Target, a death-on-curing family toxin from a type II toxin-antitoxin system of Paracoccaceae (possibly a single domain): MILPDAATLRIFHDAQLKRFGGAPGLRDPGLLEAAVGRVHSALAYVEMDAVEAAAMLCHAVLKNHAFVDGNKRTAYGALVMVLAGNGLRLKAGDMEIADMILTAAGSQDGHDVIADWLRPRVDAR

Starting minibinder, 82 residues: MKKFTSEEYDKIFKEFYKKNKKKMGLSKKDFKEFLKLFKELEKKLTDKELNAIVAFFKNVVKGKEDLKNFINFLKEFLKFFE

The predicted pose of the binder on its target:
């Protein structure tokens, strides 16, 4: 399974800030490493498909607030990159995905809600 | 902290390909596409960031499908630099 590490997510975050703006910086590098590390550890102990892994990583980035700005856009990127990197295509428009991310950001739901949203919208590439 | 030239990155990936192509079933077509995408990264990323991508590649590419999947990952990654 292709799952980005914290270093890769930082690269993506920094790149999207240059394009879309926002305050730079990583508020707590330890929080990001821990959040990403939990997803990687879960893969070692629990049967998890690429949809669940994408949802869990997206949720981790979204809820840990490791970056000063751009957490939602980084969560979006993590989602799309994991799906593509594991042979899946998301059948949803960019605005539909962004709306789901915004709703998840304001919710206390776990990553399972994101996974449930993804499953009817994903097919094999 | 070691800085690599574009030629040195090519050498790293070509050695990886030569060593692993038979046991992993790596496609030459896909490998050439990967190299092309990595050249685009060289235009966008710092040496430190490129080295992180090299490490990520070596860690996750273990077979033919992994290389195809990594190409798709990079294509999505590069869209955010456009």
């Amino acid at each position: 399974m292709i799952l980005p590490d914290a270093a890769t997510l930082r690269i993506f975050h920094d790149a999207q800030l240059k394009r879309f703006g926002g305050a730079p910086g990583l508020r707590d590098p330890g929080l990001l490493e821990a959040a990403v590390g939990r997803v990687h550890s879960a893969l070692a102990y629990v049967e998890m498909d690429a949809v669940e892994a994408a949802a869990m990583l997206c949720h981790a980035v979204l809820k840990n607030h490791a970056f000063v700005d751009g957490n939602k856009r980084t969560a979006y990127g993590a989602l799309v990159m994991v799906l593509a990197g594991n042979g899946l295509r998301l059948k949803a428009g960019d605005m539909e995905i962004a709306d789901m991310i915004l709703t998840a950001a304001g919710s206390q739901d776990g990553h399972d809600v994101i996974a449930d949203w993804l499953r009817p919208r994903v097919d094999a590439r | 902290m070691k800085k690599f030239t574009s030629e040195e990155y090519d050498k790293i990936f070509k050695e990886f390909y030569k060593k692993n192509k038979k046991k992993m079933g790596l496609s030459k077509k896909d490998f050439k596409e990967f190299l092309k995408l990595f050249k685009e990264l060289e235009k966008k990323l710092t040496d430190k960031e490129l080295n992180a991508i090299v490490a990520f590649f070596k860690n996750v590419v273990k077979g033919k499908e992994d290389l195809k999947n990594f190409i798709n990952f990079l294509k999505e990654f590069l869209k955010f630099f456009e």

The site on the target spans a loop (I2 to D5), a helical stretch from A7 to F20, and another helical surface from G77 to N86. The binder faces it mainly with helices 3 and 4. All structures and binding outcomes here are computed, not measured in the lab. Each candidate is made from, and compared with, the best design so far, called the parent sequence. Changes are always to the binder.

Which word fits the predicted binding of the S27D, E76A candidate: stronger or weaker?

Result: Neither; about equal, so the parent sequence stays. Loop position 27 has no lasting target contact as serine or aspartate. On helix 4, E76 lies against target V80, M81 and A84, while alanine keeps only M81. Binder F80 picks up target V80, which may offset the loss.

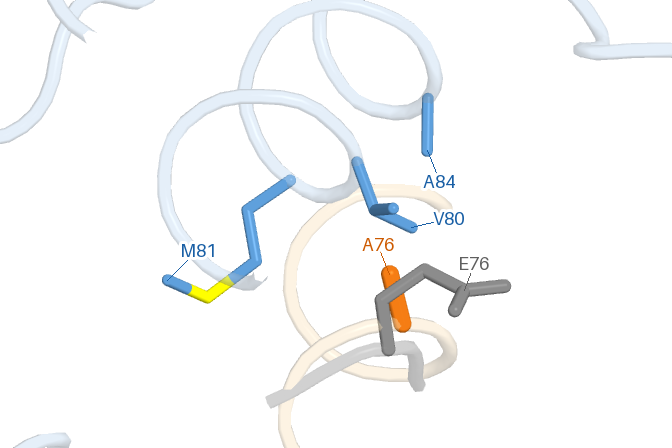
E76A near target V80, M81 and A84, with the old side chain gray, the new one orange and target residues blue. These views use one predicted model apiece and draw its polar contacts as dashes; the text goes by what most predictions agree on, which may be fewer bonds.

Going by predicted binding, would you keep the F70P candidate or drop it?

Result: Drop it; predicted binding suffers greatly. F70, on helix 4, rests on target I2, and with proline the complex cannot be modelled reliably. Proline lacks the backbone NH that a helix uses for hydrogen bonding, so it may distort helix 4.

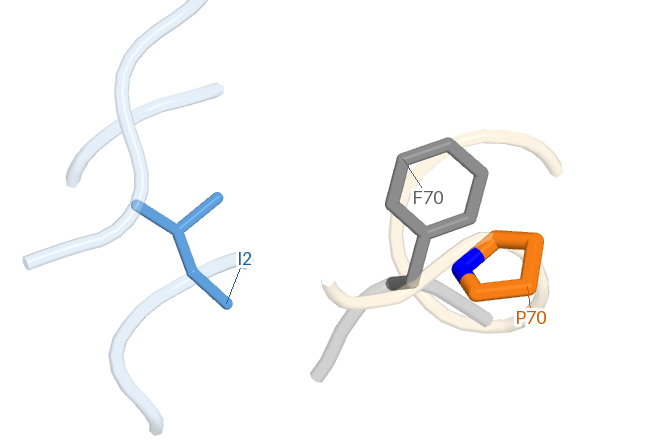
F70P beside target I2.

Is F70Y likely to be harmful to binding?

Result: No, it is predicted to be neutral, and the parent sequence stays. Tyrosine only grazes target I2, and binder N69 loses its packing against target N86. Close contact between this ring and I2 seems dispensable.

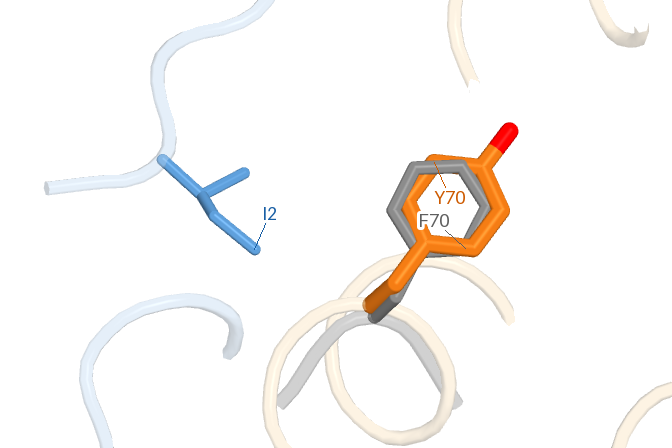
F70Y and target I2.

Is the F56D candidate a weaker or stronger partner for the target?

Result: Weaker, by prediction, so it is dropped. F56, on helix 3, covers target L3, P4 and T8; the aspartate version has no dependable placement. A short, charged side chain is probably a poor substitute for a ring on this largely nonpolar patch.

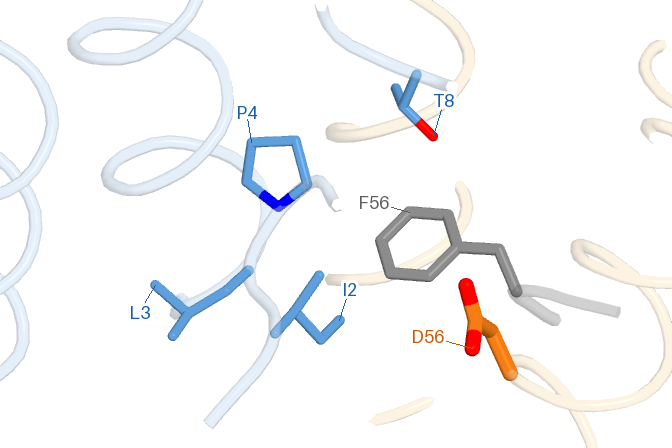
F56D with target I2, L3, P4 and T8.

Will the target be bound less tightly after E49V and N69L?

Result: Yes, far less tightly in the model, and both are discarded. E49, on helix 3, touches target I11 near the like-charged D14. N69, on helix 4, sits against target G85 and N86 and hydrogen-bonds to the G87 backbone. Leucine's side chain cannot make that bond, but with no reliable complex, neither change can be singled out.

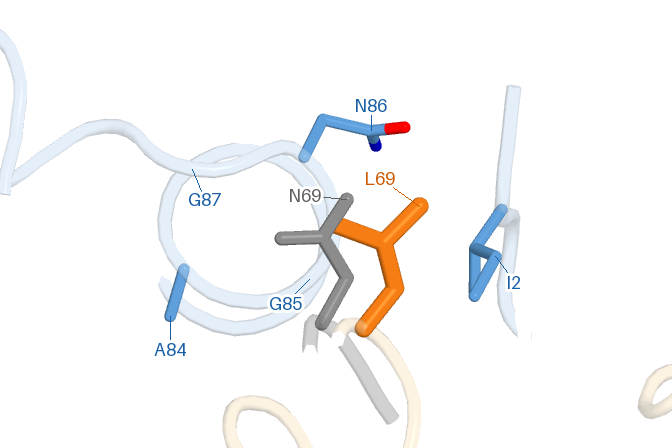
N69L among target I2, A84, G85, N86 and G87.

Do F70I and F81K give better affinity than the parent sequence has?

Result: No, much poorer predicted affinity, and neither is kept. The original helix 4 rings meet target I2 and A15, respectively, and the candidate's placement is uncertain. Bringing lysine's charge to the nonpolar A15 is a plausible cost, though the pair does not isolate it.

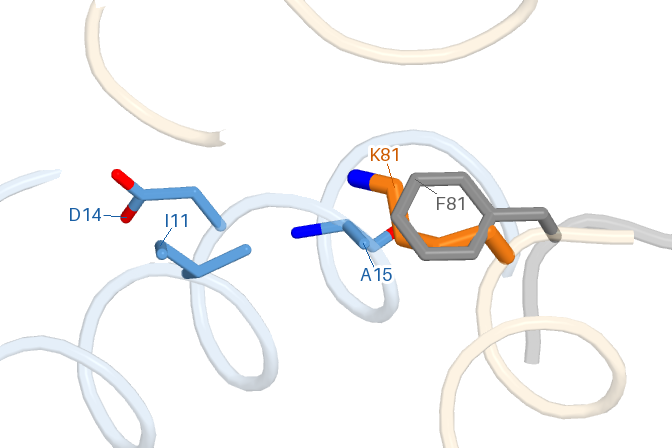
F81K, overlaid on the earlier design's pose, near target I11, D14 and A15.

Pick the word for the K18E candidate's predicted binding: stronger or weaker?

Result: Neither; about equal, leaving the parent sequence in place. Position 18, on helix 1, makes no persistent target contact with either residue, which probably explains why reversing its charge matters so little.

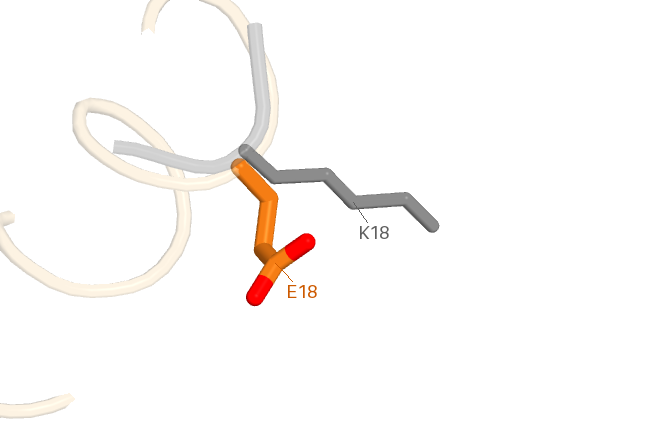
K18E, with no target residue near enough to draw.

Would you keep or drop a candidate with E49I, N69T, F80I and E82D?

Result: Drop it; computed binding suffers badly. Besides altering the contacts at 49 and 69, it replaces F80, which lies on target F12 and G77, and shortens E82, whose backbone hydrogen-bonds to target R19. No trustworthy complex emerges to show which change matters.

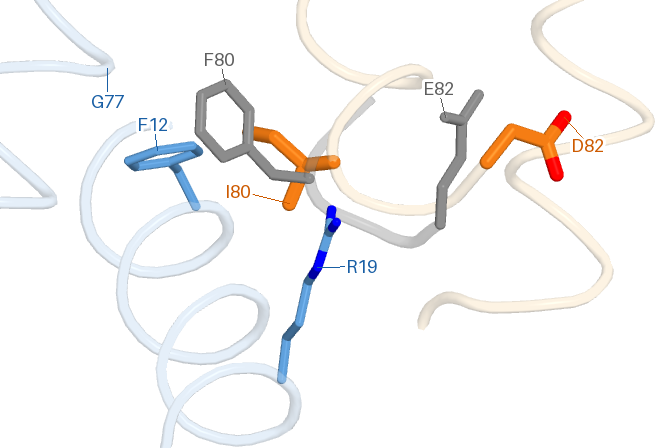
F80I and E82D, overlaid on the earlier design's pose, with target F12, R19 and G77.

Is F81I likely to harm binding?

Result: No, it is predicted to be highly beneficial, and this becomes the parent sequence. Near the end of helix 4, phenylalanine reaches only target A15, whereas isoleucine nestles against F12, A15 and Q16. Binder F80 also gains packing on target V80 and a backbone hydrogen bond to target R19. The compact, branched side chain probably lets this end of the helix seat more closely.

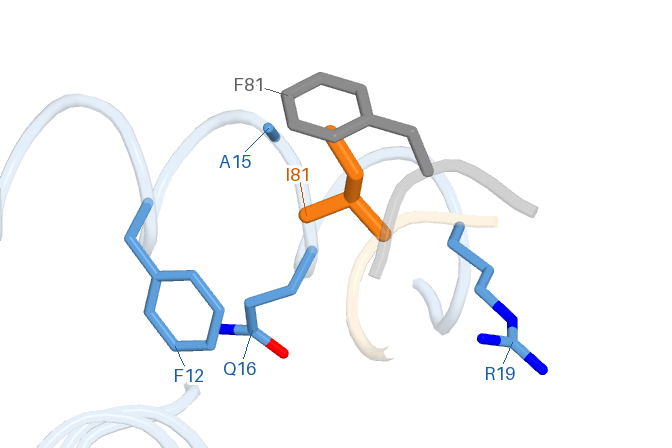
F81I with target F12, A15, Q16 and R19.

With L45W, F70W, E76R and I81F, is the binder a weaker or stronger partner?

Result: Much weaker, the prediction suggests, so the candidate is set aside. In the parent sequence, loop residue L45 meets target I11, F70 meets target I2, and E76 meets target V80 and M81. All grow bulkier, and the favorable isoleucine at 81 is undone. Crowding could add to that loss, but the new contacts cannot be modelled with confidence.

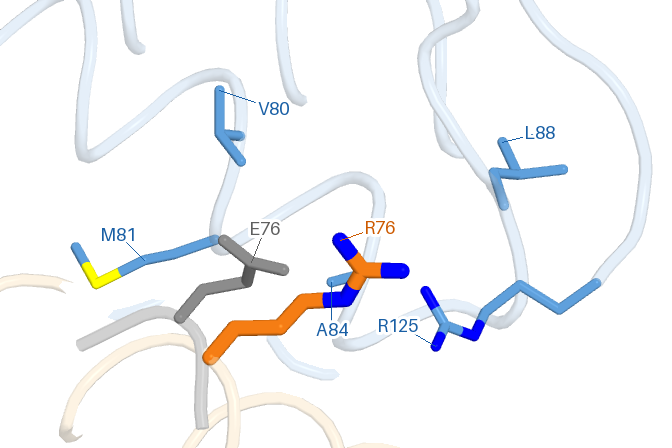
E76R, overlaid on the earlier design's pose, near target V80, M81, A84, L88 and R125.

Will the target be held less tightly after N69P and N72G?

Result: Yes, far less tightly by prediction, and the pair is dropped. N69 now touches target I2, G85 and N86, and N72 touches target A84 and R125. The candidate has no reliable placement. Proline and glycine both tend to destabilize helices, so helix 4 may lose its shape along with these contacts.

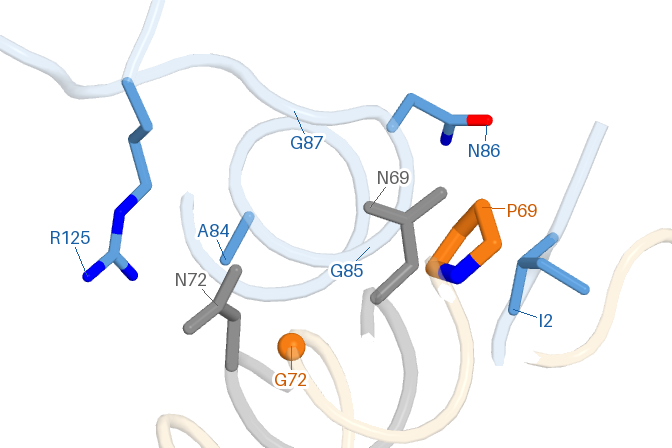
N69P and N72G with target I2, A84, G85, N86, G87 and R125.

Do F56L and D66E improve on the parent sequence's affinity?

Result: No, predicted affinity is far poorer, so neither is retained. Where F56 sits firmly on target L3, P4 and T8, leucine merely brushes L3, D5 and T8. Position 66 skims target I2 either way. Binder F77 gains target T8, but E76 loses target M81, and the backbones of K79 and F80 lose their hydrogen bonds to target R19. Losing the ring is the likelier cause, suggesting that hydrophobicity alone is not enough at 56.

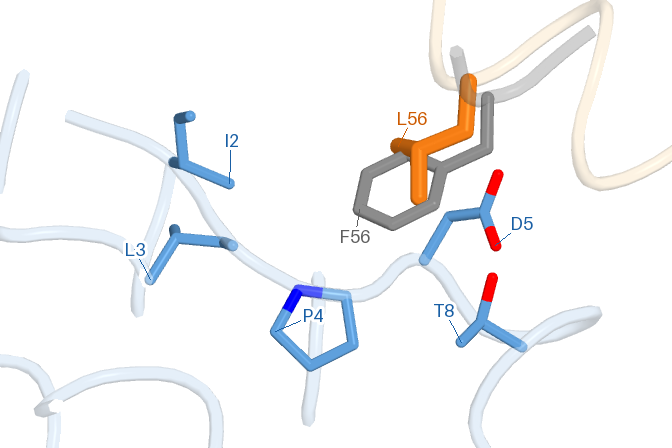
F56L beside target I2, L3, P4, D5 and T8.

Stronger or weaker: which describes predicted binding with N69F, N72M, F73V and I81F?

Result: Weaker, by a wide margin, and the parent sequence stands. F73, on helix 4, spans target I2, P4, T8 and M81, and valine may be too short for that space. However, both asparagines and the helpful I81 also go, and the uncertain complex cannot separate these effects.

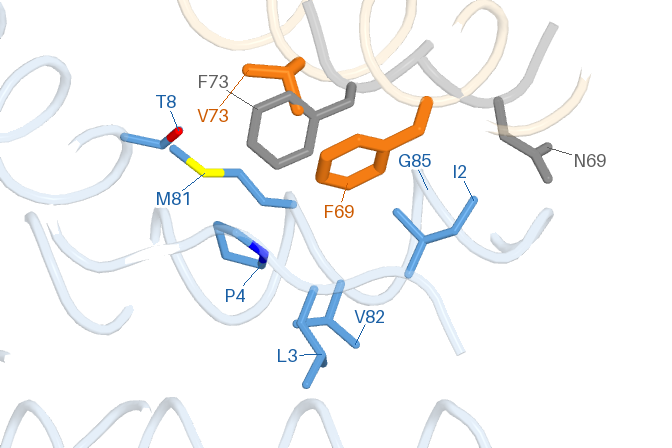
N69F and F73V among target I2, L3, P4, T8, M81, V82 and G85.

Would you keep the E49L, N69L candidate or drop it?

Result: Drop it; predicted binding falls sharply, with no dependable complex. Leucine at 49 removes a like charge near target D14 and might seem to suit target I11, yet the pair fares like E49V with N69L. The small, polar N69 may fit beside target G85 and N86 better than leucine does, though it is never changed alone.

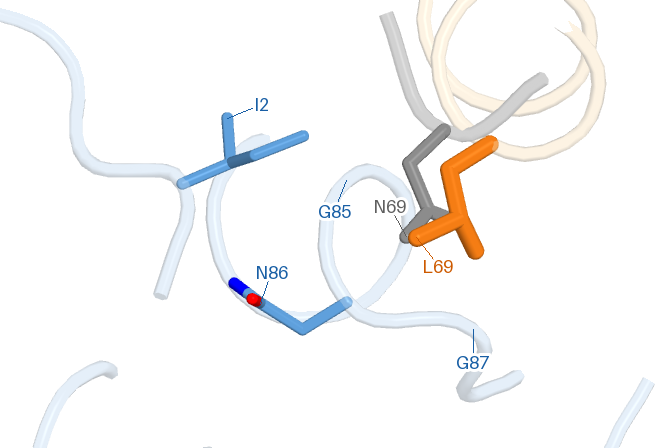
N69L near target I2, G85, N86 and G87.

Are L45I, A52D, F56Q and F73L likely to be harmful together?

Result: Yes, very harmful in the prediction, and none is kept. I45 still meets target I11. On helix 3, A52 only grazes I11, while aspartate packs against target A7. Q56 touches target D5 and hydrogen-bonds to target T8 and the L3 backbone. L73 holds target P4 and M81 but gives up I2 and T8. Binder K79 and F80 also lose their backbone bonds to target R19. The new polar contacts apparently cannot repay these losses.

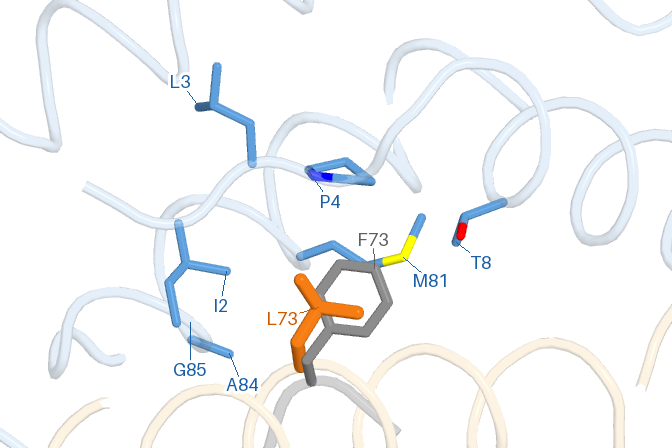
F73L with target I2, L3, P4, T8, M81, A84 and G85.

Is the F73M, F80M candidate a weaker or stronger partner for the target?

Result: Stronger, as modelled, and it becomes the parent sequence. M73 keeps target I2 and M81, trading P4 and T8 for G85. M80 keeps the ring's contacts with target F12, Y76, G77 and V80, while its backbone hydrogen bond moves from target R19 to Q16. Binder E76 forms a salt bridge with target R125, though K79 loses its bond to R19 and I81 loses Q16. Long, flexible methionines may mold to this surface better than rigid rings, but the credit belongs to the pair.

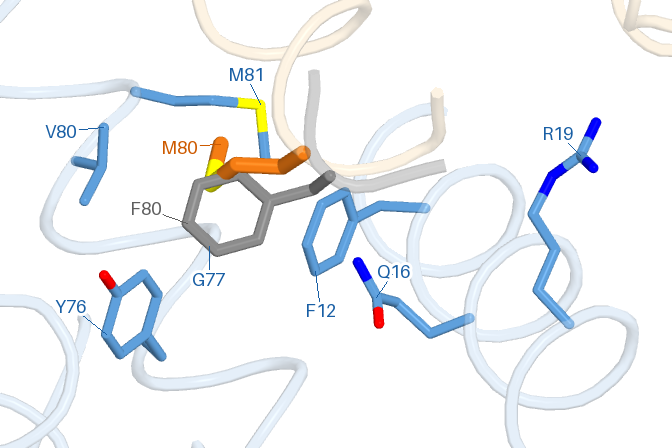
F80M among target F12, Q16, R19, Y76, G77, V80 and M81.

Will the target be bound less tightly after L37V, A52K, F70I and E76A?

Result: No, more tightly by prediction, and all four are carried forward. Position 37, on helix 2, has no regular target contact before or after. K52 lies along target A7 and I11, which alanine scarcely reaches, and I70 settles on target I2, which F70 only skims in this parent sequence. A76 gives up the salt bridge to target R125 and most of the packing on V80 and A84. Binder M73 gains target L3 and P4, while F56 loses target T8 and V60 loses target I2. Fuller nonpolar contact at 52 and 70 may outweigh the losses, though no change is isolated. F70I's presence here also points toward F81K as the problem in their earlier pairing.

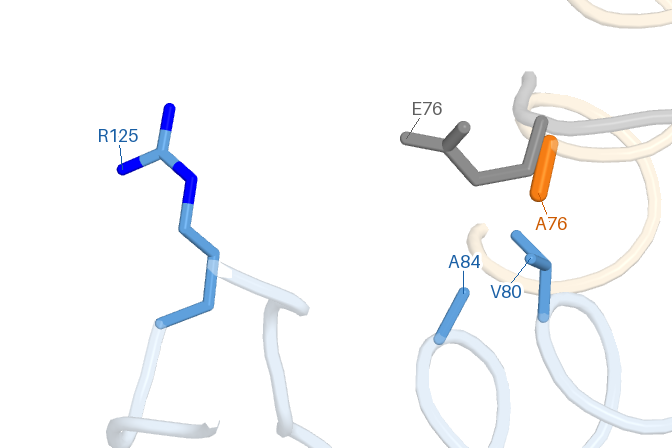
E76A beside target V80, A84 and R125.

That candidate is the overall best. It carries L37V, A52K, F70I, F73M, E76A, F80M and F81I, with a confidently modelled interface and far better predicted binding than the start.

Final sequence: MKKFTSEEYDKIFKEFYKKNKKKMGLSKKDFKEFLKVFKELEKKLTDKELNKIVAFFKNVVKGKEDLKNIINMLKAFLKMIE

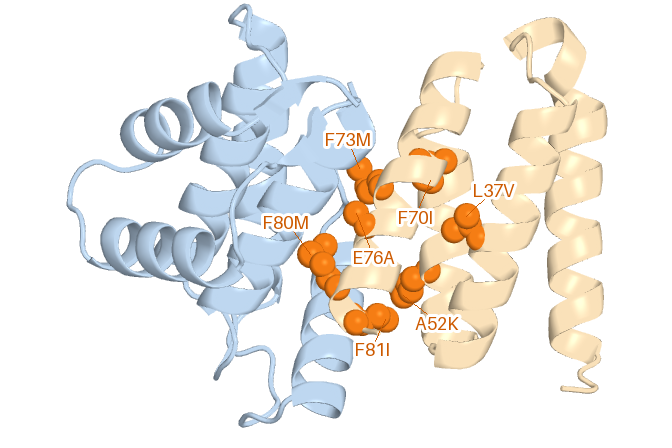
The final complex, with the target pale blue, the binder pale orange and side chains that differ from the start as orange spheres.

For this target, the predictions favor a mostly hydrophobic face on binder helices 3 and 4. The clearest preference is for isoleucine over phenylalanine at 81, against target F12 and A15. They also favor the ring of F56 over target L3 and P4, and methionines together at 73 and 80, reaching target I2 and M81, and F12 and V80, respectively. Binder F77 and I53, never varied, cover target T8 and I11, joined at I11 by L45, E49 and K52. A small, polar N69 suits target G85, although that evidence comes only from combined changes, and the backbone of E82 hydrogen-bonds to target R19.

Position 70 accepts phenylalanine, tyrosine or isoleucine beside target I2, and 76 can be alanine. The predictions argue against proline in helix 4, smaller or polar replacements for F56, and probably a charge at 81. Charge changes away from the interface, as at 18 and 27, offer no predicted gain.